# Interface substitutions in an antibody Fv against a BIG2 domain-containing protein

Target, from an unclassified Caudoviricetes phage: MRVATNPEPRLLTSFRVDNTDISGNVGGNATVKASYFTPADAADKSLTATVDDNTVATVTDNKDNTYTVNFLKAGTTKVHWVANDGGGAKVDANVTVTAAQ

Starting Fv: VH: DVQLQESGPSLVKPSQTLSLTCSVTGDSISTQLWSWIRKFPGNRLEYMGYVSTTGRTYYNPSLKSRISITRDTSKNQYYLDLNSVTTEDTATYYCANNDFDYWGQGTLVTVSA VL: DIVLTQSPATLSVTPGNSVSLSCRASQSVEVFLHWYQQKSHESPRLLIKFAEFLESGIPSRFSGSGSGTDFTLSINSVETEDFGMYFCQQAYDSGYTFGGGTKLEIK

Here is the predicted structure of the unmutated complex.
């Protein structure tokens, strides 16, 4: 028996992060929040965060839609957030790490 | 930057299938979700649906039995097929990306006997 | 379906004056409401996301406000390039419904 309306999972089409130009000193960190998950009724809002150069910075998923970017070595890299549902939603941010005095 | 361009016939007869192509440059279509939107005479916009990075689709329920959105990643194109058209399907058809910040220029399709 | 009702349908204004355009949703869309401009022979242009966030490259004379069911787009000191159609769109559900539009025209 077929249910008359059995909606397919709604894909996440976009989201925002509150800082796309992340910077700090070696040994420090910054916290970035993901929000405005669109549409609001998307079935799976989970994201995977990665960093291009893990010698410069790393990212930790705090499991509350916030992410801690750790500054390891002076340089630049990027953080990428990608939706896990295959809908293609993504956000990139620049990371600039400066040697402390 | 990403550019989108619609192409297809400007005139379709009632009961036929309206078929349009969106050609995408500046990004691979496999990296995001792509949409079709149409604008009727009288300036009413209607969201038609999308195709995802994995080929999953969403269709506006008002169109669900008539609409198909597909893609060809080797050509970097995605497509709209709307079957059994009537004069009420006369509209300008737009393709757009998932954030609706890149749109094609639109193509007017007239459905007329 | 979530219905968006825009008013007025047409708004005549002398350049230099300020205007407010209304969008009302049939049910709460929280802050998931976007605004677009469409000039003659152009595709829609995204102005404001999530009721109040001005998109990059959009003049600061544009602003948005509201939440729930009642939303406003304001244009402070209208310029001649601002004339055209304005649409709201909800992004609360996958229907992505548009309003019927407001035509902004020179008085």
């Amino acid at each position: 028996m077929r249910v008359a309306t059995n909606p397919e999972p709604r894909l996440l089409t976009s989201f925002r992060v509150d800082n796309t130009d992340i910077s700090g000193n070696v040994g420090g960190n910054a916290t970035v929040k993901a929000s405005y998950f669109t549409p609001a009724d998307a079935a799976d809002k989970s994201l995977t965060a990665t960093v291009d150069d893990n010698t410069v910075a790393t990212v930790t998923d705090n499991k509350d839609n916030t992410y801690t970017v750790n500054f390891l070595k002076a340089g630049t890299t990027k953080v990428h957030w990608v939706a896990n549902d295959g809908g293609g939603a993504k956000v990139d941010a620049n990371v600039t790490v400066t040697a402390a005095q | 930057d990403v550019q989108l361009q619609e192409s297809g016939p400007s005139l379709v007869k009632p009961s036929q299938t309206l078929s349009l192509t969106c050609s995408v440059t500046g990004d691979s279509i496999s990296t995001q979700l792509w949409s079709w939107i149409r604008k009727f005479p009288g300036n009413r916009l209607e969201y038609m649906g999308y195709v995802s990075t994995t080929g999953r689709t969403y269709y506006n329920p008002s169109l669900k039995s008539r609409i198909s959105i597909t893609r060809d990643t080797s050509k970097n194109q995605y497509y709209l097929d709307l079957n059994s058209v009537t004069t009420e399907d006369t509209a300008t058809y737009y393709c757009a990306n998932n954030d609706f910040d890149y749109w094609g220029q639109g193509t007017l399709v007239t459905v007329s006997a | 379906d979530i219905v968006l009702t825009q008013s007025p349908a047409t708004l005549s204004v002398t350049p230099g004056n300020s205007v407010s355009l209304s969008c009302r949703a049939s049910q709460s869309v929280e802050v998931f409401l976007h605004w677009y401009q469409q000039k003659s022979h152009e595709s829609p242009r995204l102005l404001i996301k999530f009721a109040e966030f001005l998109e990059s490259g959009i003049p600061s004379r544009f602003s948005g406000s509201g939440s729930g069911t009642d939303f406003t787009l304001s244009i402070n000191s209208v310029e001649t390039e601002d004339f055209g159609m304005y649409f709201c769109q909800q992004a609360y559900d996958s229907g992505y419904t548009f309003g019927g539009g407001t035509k902004l025209e020179i008085k």

The site is mostly loop. The starting heavy chain meets the target around Arg10 to Ser14 and at Gly86, while the light chain covers Tyr36 to Asp41 and reaches Arg10, Thr13 and Arg16. Antibody residues are labelled heavy or light and numbered sequentially along each chain, and unlabelled residues are the target's.

All structures and outcomes here are computed, so real binding may differ. Each mutant is built on and compared with the incumbent, the best design so far.

## 1. Light Phe50→Gly

The predicted change in binding for light Phe50→Gly is a decrease. In the starting Fv, this CDR-L2 ring rests against the target's Arg16 and Tyr36. Glycine has no side chain to offer them, which probably explains the loss, although the mutant cannot be placed reliably on the target. The starting Fv remains the incumbent.

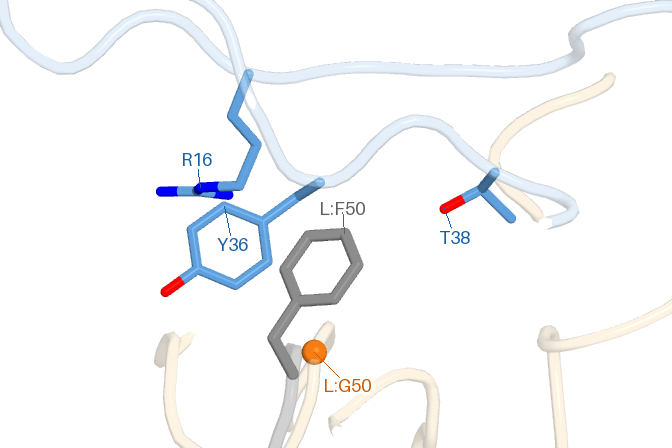
Light Phe50→Gly beside target Arg16, Tyr36 and Thr38, with the old side chain gray, the new one orange and target residues blue. Each close-up shows one of several predicted models, with close polar atoms joined by dashes; the discussion ignores those that don't recur across predictions.

## 2. Light Phe32→Lys and Ser94→Lys

The computed verdict on light Phe32→Lys with light Ser94→Lys is sharply reduced binding. Light Phe32 in CDR-L1 lies across Tyr36, Phe37, Thr38 and Ala40, and light Ser94 in CDR-L3 touches Arg10. The mutant's placement is uncertain, but one lysine may bury a charge in a largely nonpolar patch and the other may repel the arginine. Neither is kept.

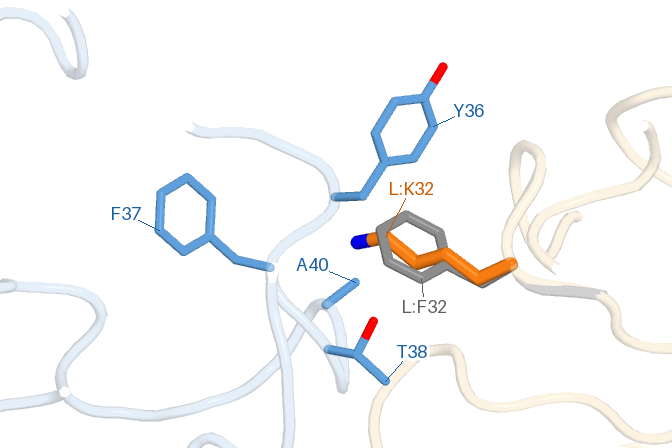
Light Phe32→Lys, overlaid on the incumbent's pose, with target Tyr36, Phe37, Thr38 and Ala40.

## 3. Heavy Gly55→Gln and light Tyr96→Gly

Heavy Gly55→Gln with light Tyr96→Gly is predicted to strengthen binding. Heavy position 55 in CDR-H2 has no stable target contact before or after. In CDR-L3, light Tyr96 gives up its hydrogen bond to Thr13 and its contact with Pro39. The contacts do not explain the gain, but this mutant becomes the incumbent.

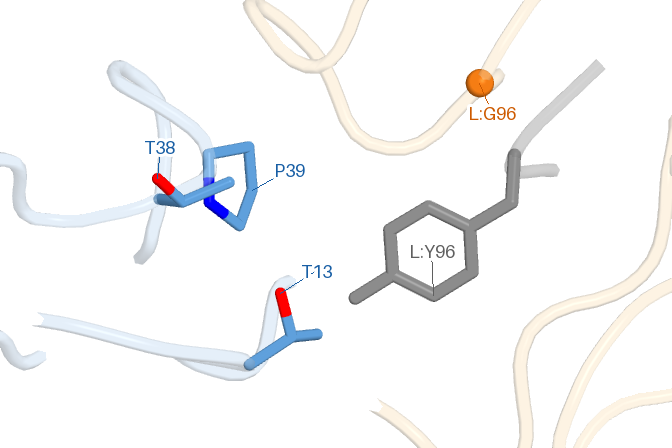
Light Tyr96→Gly with target Thr13, Thr38 and Pro39.

## 4. Light Phe50→Trp

With light Phe50→Trp, the Fv is expected to bind the target more tightly. The larger indole keeps Arg16 and Tyr36, extends to Ser14 and Phe15, and forms a hydrogen bond to Thr38. Tryptophan probably suits this spot because it pairs a broad flat face with an NH donor that phenylalanine lacks. The substitution is carried forward.

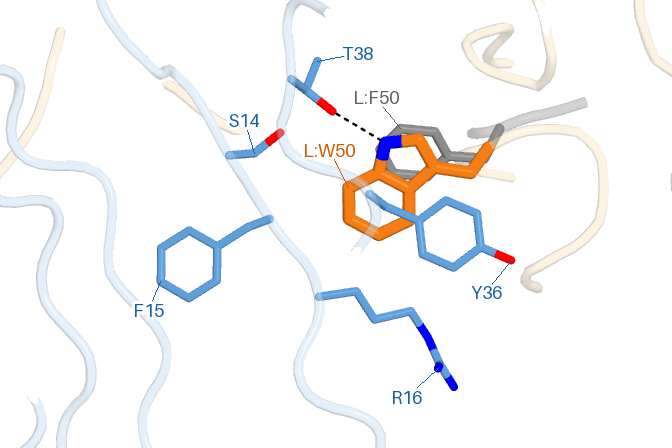
Light Phe50→Trp with target Ser14, Phe15, Arg16, Tyr36 and Thr38.

## 5. Heavy Tyr50→Asp, heavy Asn98→Ser and light Gly96→Tyr

The combination of heavy Tyr50→Asp, heavy Asn98→Ser and light Gly96→Tyr helps predicted binding. Heavy position 50 in CDR-H2 trades contact with Leu11 for a salt bridge to Arg10. Heavy Ser98 in CDR-H3 sits against Thr13, whose backbone the asparagine hydrogen-bonded. The restored light Tyr96 regains Thr13 and Pro39.

Nearby, heavy Arg56 gains a salt bridge to Glu8, and heavy Leu33 picks up Leu11. Better charge pairing is a plausible cause, though no single substitution can take the credit. All three enter the incumbent.

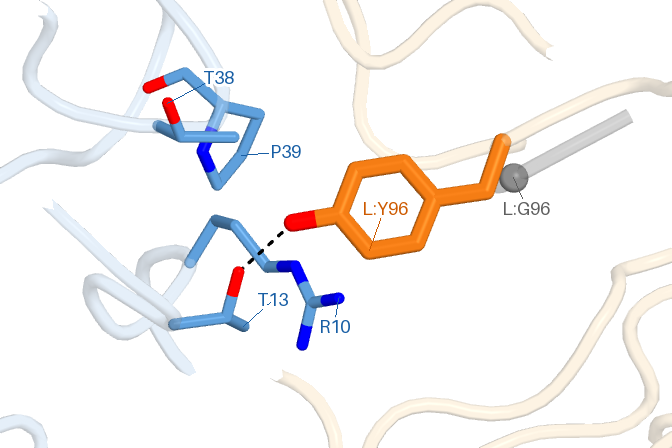
Light Gly96→Tyr with target Arg10, Thr13, Thr38 and Pro39.

## 6. Heavy Asp50→Tyr, light Phe32→Tyr and light Trp50→Phe

For heavy Asp50→Tyr, light Phe32→Tyr and light Trp50→Phe together, the predicted change in binding is a large decrease. Heavy Tyr50 contacts Leu11 and Thr13 but forfeits the Arg10 salt bridge, and light Phe50 loses Phe15 and the Thr38 hydrogen bond. Light Tyr32 adds a hydrogen bond to the Phe37 backbone, apparently too little to compensate. The incumbent stands.

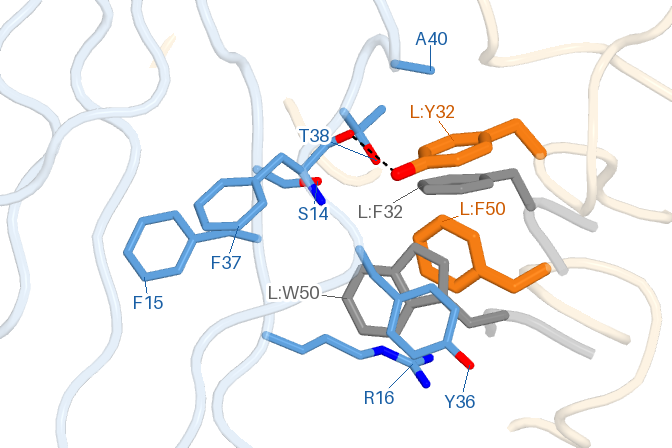
Light Phe32→Tyr and Trp50→Phe with target Ser14 to Arg16, Tyr36 to Thr38, and Ala40.

## 7. Heavy Leu33→Val, heavy Tyr58→Leu and light Val31→Leu

The modelled verdict on heavy Leu33→Val, heavy Tyr58→Leu and light Val31→Leu is much weaker binding. Heavy Leu33 in CDR-H1 spans Leu11, Thr13 and Gly87, whereas the shorter valine only grazes Leu11 and Gly87. Heavy Leu58 in CDR-H2 loses the tyrosine's hold on Asn6 and Arg10, while light Leu31 still meets Tyr36.

The Fv shifts on the target, and heavy Thr53 loses its backbone hydrogen bond to Gly87. Reduced heavy-chain packing is the likely cause, and the mutant is dropped.

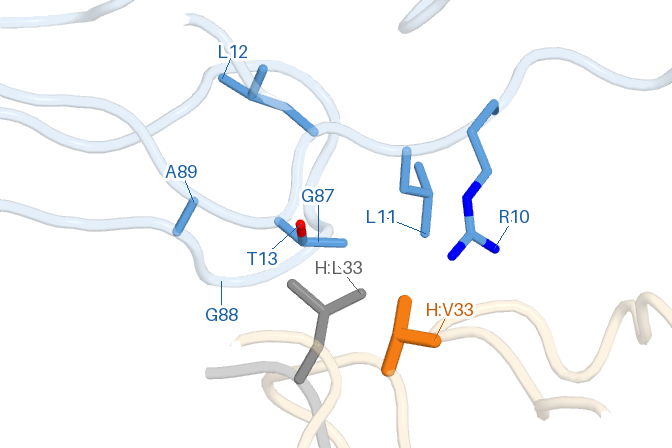
Heavy Leu33→Val with target Arg10 to Thr13 and Gly87 to Ala89.

## 8. Heavy Thr53→Ile

Heavy Thr53→Ile leaves predicted binding about unchanged. This CDR-H2 residue loses its hydrogen bond to the Gly86 backbone but lies along Gly86 to Gly88 and keeps the main-chain bond to Gly87. Glycines leave their backbone exposed, so added packing may make up for the missing hydroxyl. The incumbent keeps threonine.

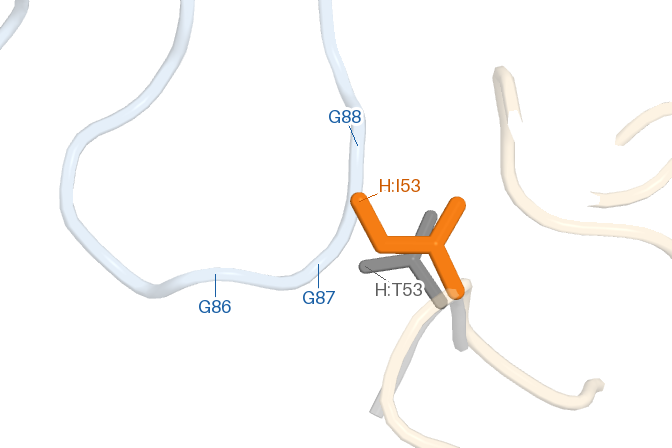
Heavy Thr53→Ile with target Gly86, Gly87 and Gly88.

## 9. Heavy Arg56→Ile, light Ala91→Tyr and light Ser94→Trp

With heavy Arg56→Ile, light Ala91→Tyr and light Ser94→Trp, the Fv is expected to bind far less tightly. Heavy Ile56 in CDR-H2 keeps Leu11 but loses the Glu8 salt bridge and the hydrogen bond to the Pro9 backbone. Light Trp94 touches Arg10 without the serine's hydrogen bonds to Arg10 and Asp41. Light Tyr91 in CDR-L3 settles against Thr38. Extra bulk seems a poor exchange for these polar links, and nothing is carried forward.

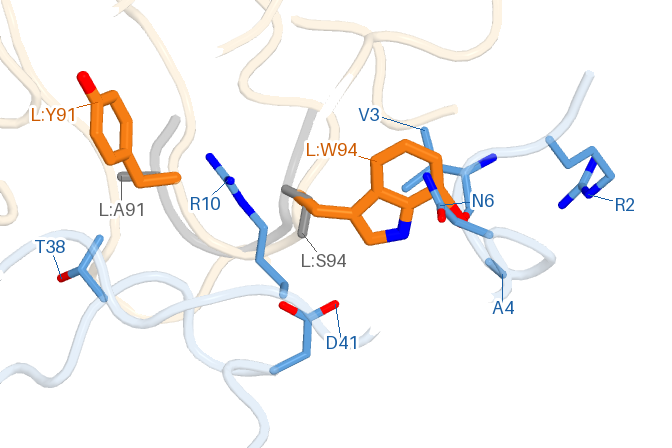
Light Ser94→Trp and Ala91→Tyr with target residues including Asn6, Arg10, Thr38 and Asp41.

## 10. Heavy Gln32→His, heavy Ser52→Lys and light Phe53→Gln

The set of heavy Gln32→His, heavy Ser52→Lys and light Phe53→Gln hurts predicted binding badly. Heavy position 32 in CDR-H1 stays peripheral. Heavy Lys52 reaches Leu11 and hydrogen-bonds to the Gly86 backbone, but neighbouring heavy Thr53 loses its hold on Gly86 and Gly87. Light Gln53 in CDR-L2 hydrogen-bonds to Arg16 and gives up Tyr36. Crowding at the glycine loop and the lost aromatic contact may both contribute. The incumbent stays.

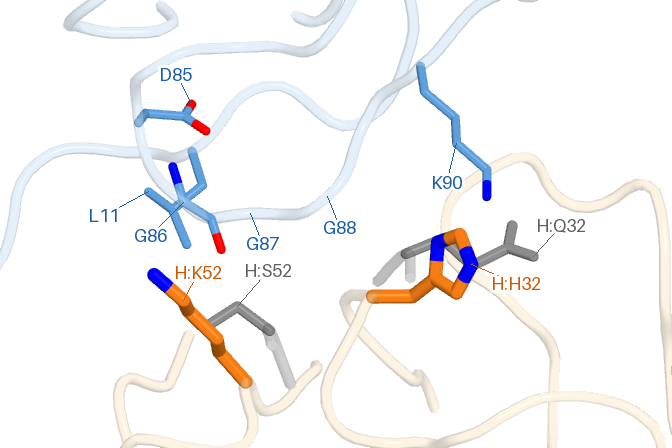
Heavy Ser52→Lys and Gln32→His with target Leu11, Asp85 to Gly88, and Lys90.

## 11. Light Phe32→Leu

The predicted change in binding for light Phe32→Leu is essentially none. Leucine retains Tyr36 and Ala40 while releasing Phe37 and Thr38, and light Trp50 picks up Ser14. A nonpolar side chain bridging Tyr36 and Ala40 appears sufficient here, even without a ring. Phenylalanine stays in the incumbent.

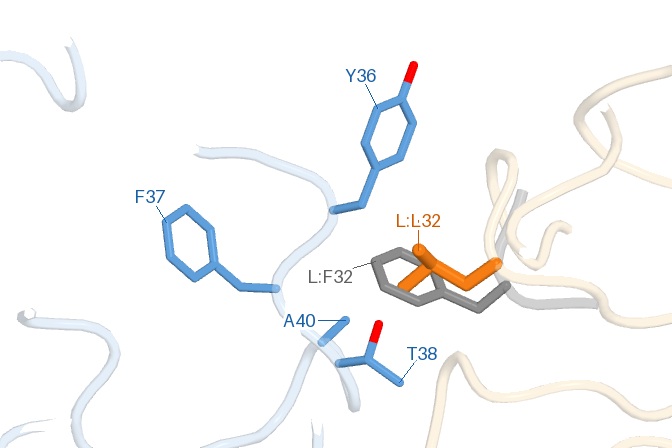
Light Phe32→Leu with target Tyr36, Phe37, Thr38 and Ala40.

## 12. Light Trp50→Phe

The computed verdict on light Trp50→Phe is reduced binding. The smaller ring holds Arg16 and Tyr36 but loses Phe15 and the Thr38 hydrogen bond, and light Phe53 slips off Arg16. New hydrogen bonds elsewhere, to Ser14 and Asp41, apparently do not cover the cost. This isolated reversal agrees with mutant 4, and tryptophan is retained.

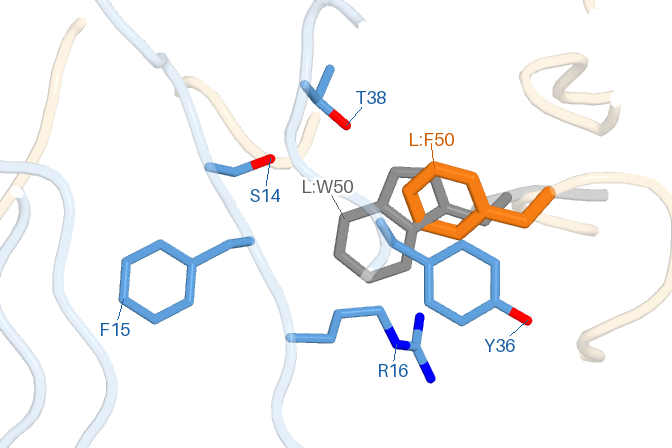
Light Trp50→Phe with target Ser14, Phe15, Arg16, Tyr36 and Thr38.

## 13. Heavy Tyr59→Leu and light Ser94→Tyr

Heavy Tyr59→Leu with light Ser94→Tyr is predicted to weaken binding. Heavy position 59 in CDR-H2 loses its main-chain hydrogen bond to Asn6. Light Tyr94 spreads over Arg10, Leu11 and Pro39 and keeps a backbone link to Asp41, but no longer hydrogen-bonds to Arg10. The heavy Asp50 salt bridge disappears, and light Asp93 comes close to the like-charged Asp41. A bulky ring may disturb the polar network around Arg10. Neither substitution is kept.

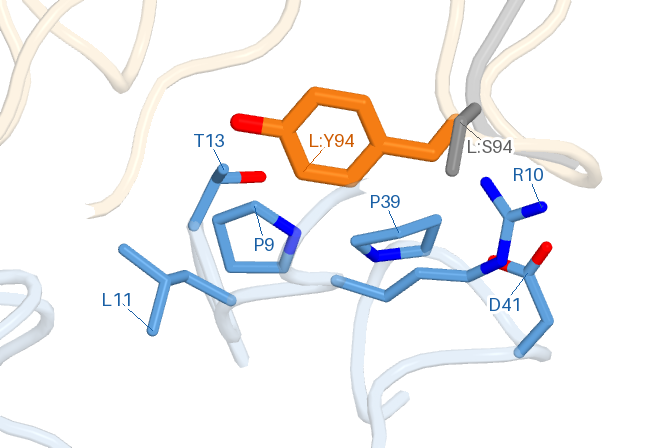
Light Ser94→Tyr with target Pro9, Arg10, Leu11, Thr13, Pro39 and Asp41.

## 14. Heavy Leu33→Ile and light Tyr96→Trp

With heavy Leu33→Ile and light Tyr96→Trp, the Fv is expected to bind less tightly. Heavy Ile33 preserves the leucine's contacts and adds a backbone hydrogen bond to Gly87. Light Trp96 touches Arg10 and Thr13 but loses Pro39 and the Thr13 hydrogen bond, while light Ser94 now bonds to Arg10 through its backbone instead. Glycine at light 96 lacks the tyrosine's contacts too, yet appears in improved mutant 3, so awkward bulk may matter more than their loss. The incumbent holds.

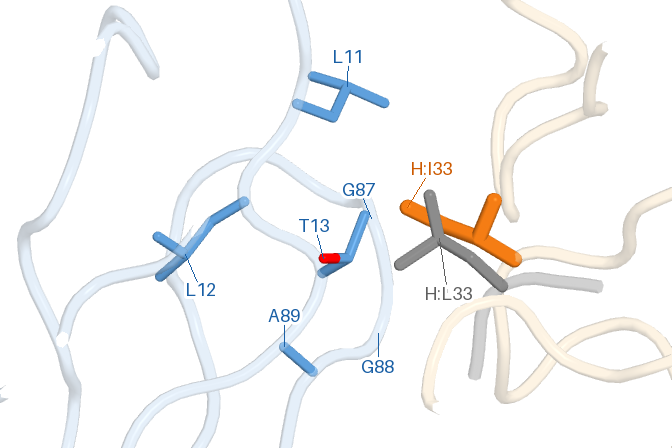
Heavy Leu33→Ile with target Leu11 to Thr13 and Gly87 to Ala89.

## 15. Light Phe32→Tyr, Trp50→Phe and Asp93→Ser

Combining light Phe32→Tyr, light Trp50→Phe and light Asp93→Ser hurts predicted binding. Light Tyr32 again bonds to the Phe37 backbone, and light position 93 in CDR-L3 only brushes Pro39 and Asp41 with either side chain. Light Phe50 loses Phe15 and Thr38, which could alone account for the result, given mutant 12. The drop is smaller than in mutant 6, hinting that heavy Asp50, retained here, is useful. The mutant is set aside.

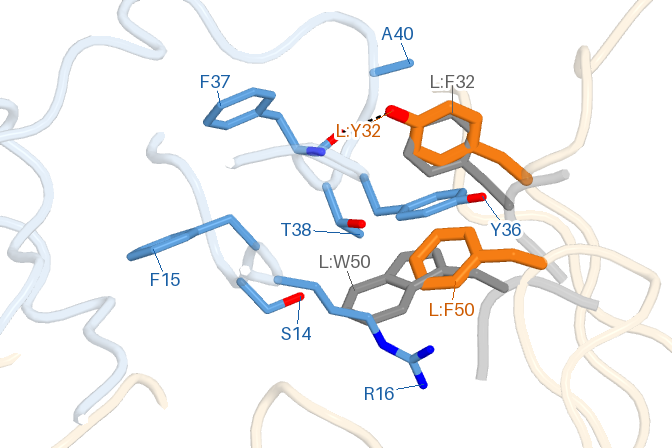
Light Phe32→Tyr and Trp50→Phe with target Ser14 to Arg16, Tyr36 to Thr38, and Ala40.

## 16. Heavy Gln32→Thr, heavy Thr53→Tyr and light Ala91→Phe

For heavy Gln32→Thr, heavy Thr53→Tyr and light Ala91→Phe, the predicted change in binding is negligible. Heavy Tyr53 lies against Gly87 and Gly88 without the threonine's hydrogen bonds, and heavy Thr32 reaches Lys90. Light Phe91 meets Thr38 and makes a main-chain hydrogen bond with Ala40. Gains and losses may cancel, and the incumbent is unchanged.

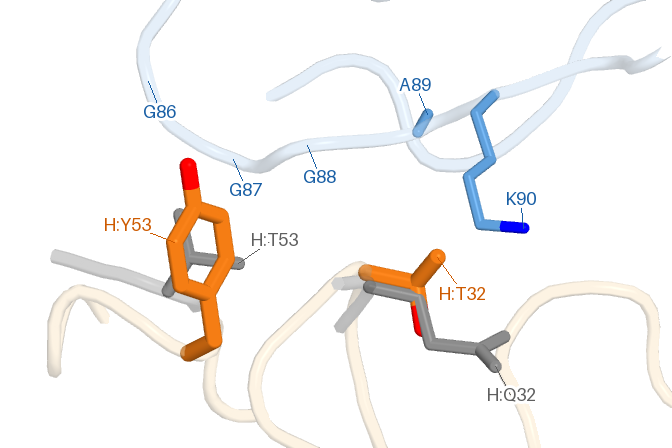
Heavy Thr53→Tyr and Gln32→Thr with target Gly86 to Lys90.

## 17. Heavy Ser52→Leu, heavy Tyr58→Gly and light Phe32→His

The modelled verdict on heavy Ser52→Leu, heavy Tyr58→Gly and light Phe32→His is reduced binding. Heavy Leu52 adds contact with Leu11, but heavy Leu33 loses Thr13 and its packing against Gly87, and heavy Thr53 loses its Gly86 hydrogen bond. Heavy Gly58 abandons Asn6 and hardly reaches Arg10. Light His32 keeps the same partners as the tolerated leucine, pointing to the heavy substitutions or to histidine's polarity. None is adopted.

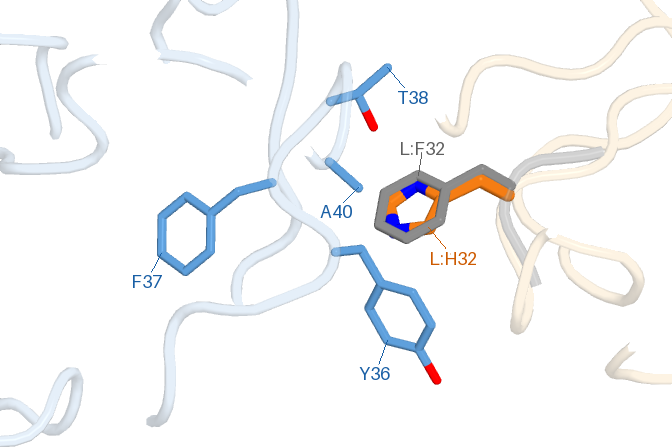
Light Phe32→His with target Tyr36, Phe37, Thr38 and Ala40.

## The resulting Fv

Mutant 5 is the best design, with a confidently modelled interface and much stronger predicted binding than the starting Fv. It carries heavy Tyr50→Asp, Gly55→Gln and Asn98→Ser, plus light Phe50→Trp. Light position 96 is back to its original tyrosine.

Final Fv: VH: DVQLQESGPSLVKPSQTLSLTCSVTGDSISTQLWSWIRKFPGNRLEYMGDVSTTQRTYYNPSLKSRISITRDTSKNQYYLDLNSVTTEDTATYYCANSDFDYWGQGTLVTVSA VL: DIVLTQSPATLSVTPGNSVSLSCRASQSVEVFLHWYQQKSHESPRLLIKWAEFLESGIPSRFSGSGSGTDFTLSINSVETEDFGMYFCQQAYDSGYTFGGGTKLEIK

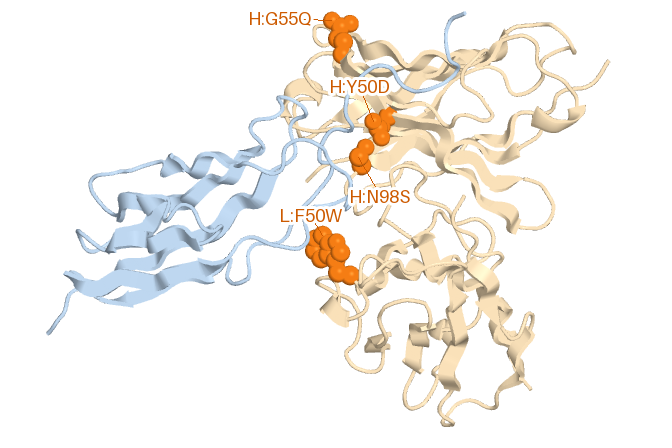
The final complex, with the target pale blue, the Fv pale orange and side chains that differ from the start as orange spheres.

## What this target asks of a binder

The clearest preference in the predictions is for tryptophan at light 50, covering the target's Phe15, Arg16 and Tyr36 and hydrogen-bonding to Thr38. Phenylalanine or leucine at light 32 serves the Tyr36 and Ala40 patch, with light Val31 and Phe53 alongside.

Mostly on the evidence of combined substitutions, the predictions also favor complementary charges: heavy Asp50 opposite Arg10 and heavy Arg56 opposite Glu8. Small, polar light Ser94 links Arg10 and Asp41, and heavy Tyr58 covers Asn6 and Arg10. Heavy Leu33 supplies nonpolar reach to Leu11 and Thr13, while heavy Ser98 and light Tyr96 also meet Thr13. At the glycine loop, a small heavy 52 looks preferable, and heavy 53 accepts threonine or isoleucine.

The predictions argue against shrinking light 50. More tentatively, they disfavor lysine at light 32 or 94, large side chains at light 94 or heavy 52, tryptophan at light 96, shortening heavy 33 or 58, and giving up the salt bridges to Glu8 and Arg10.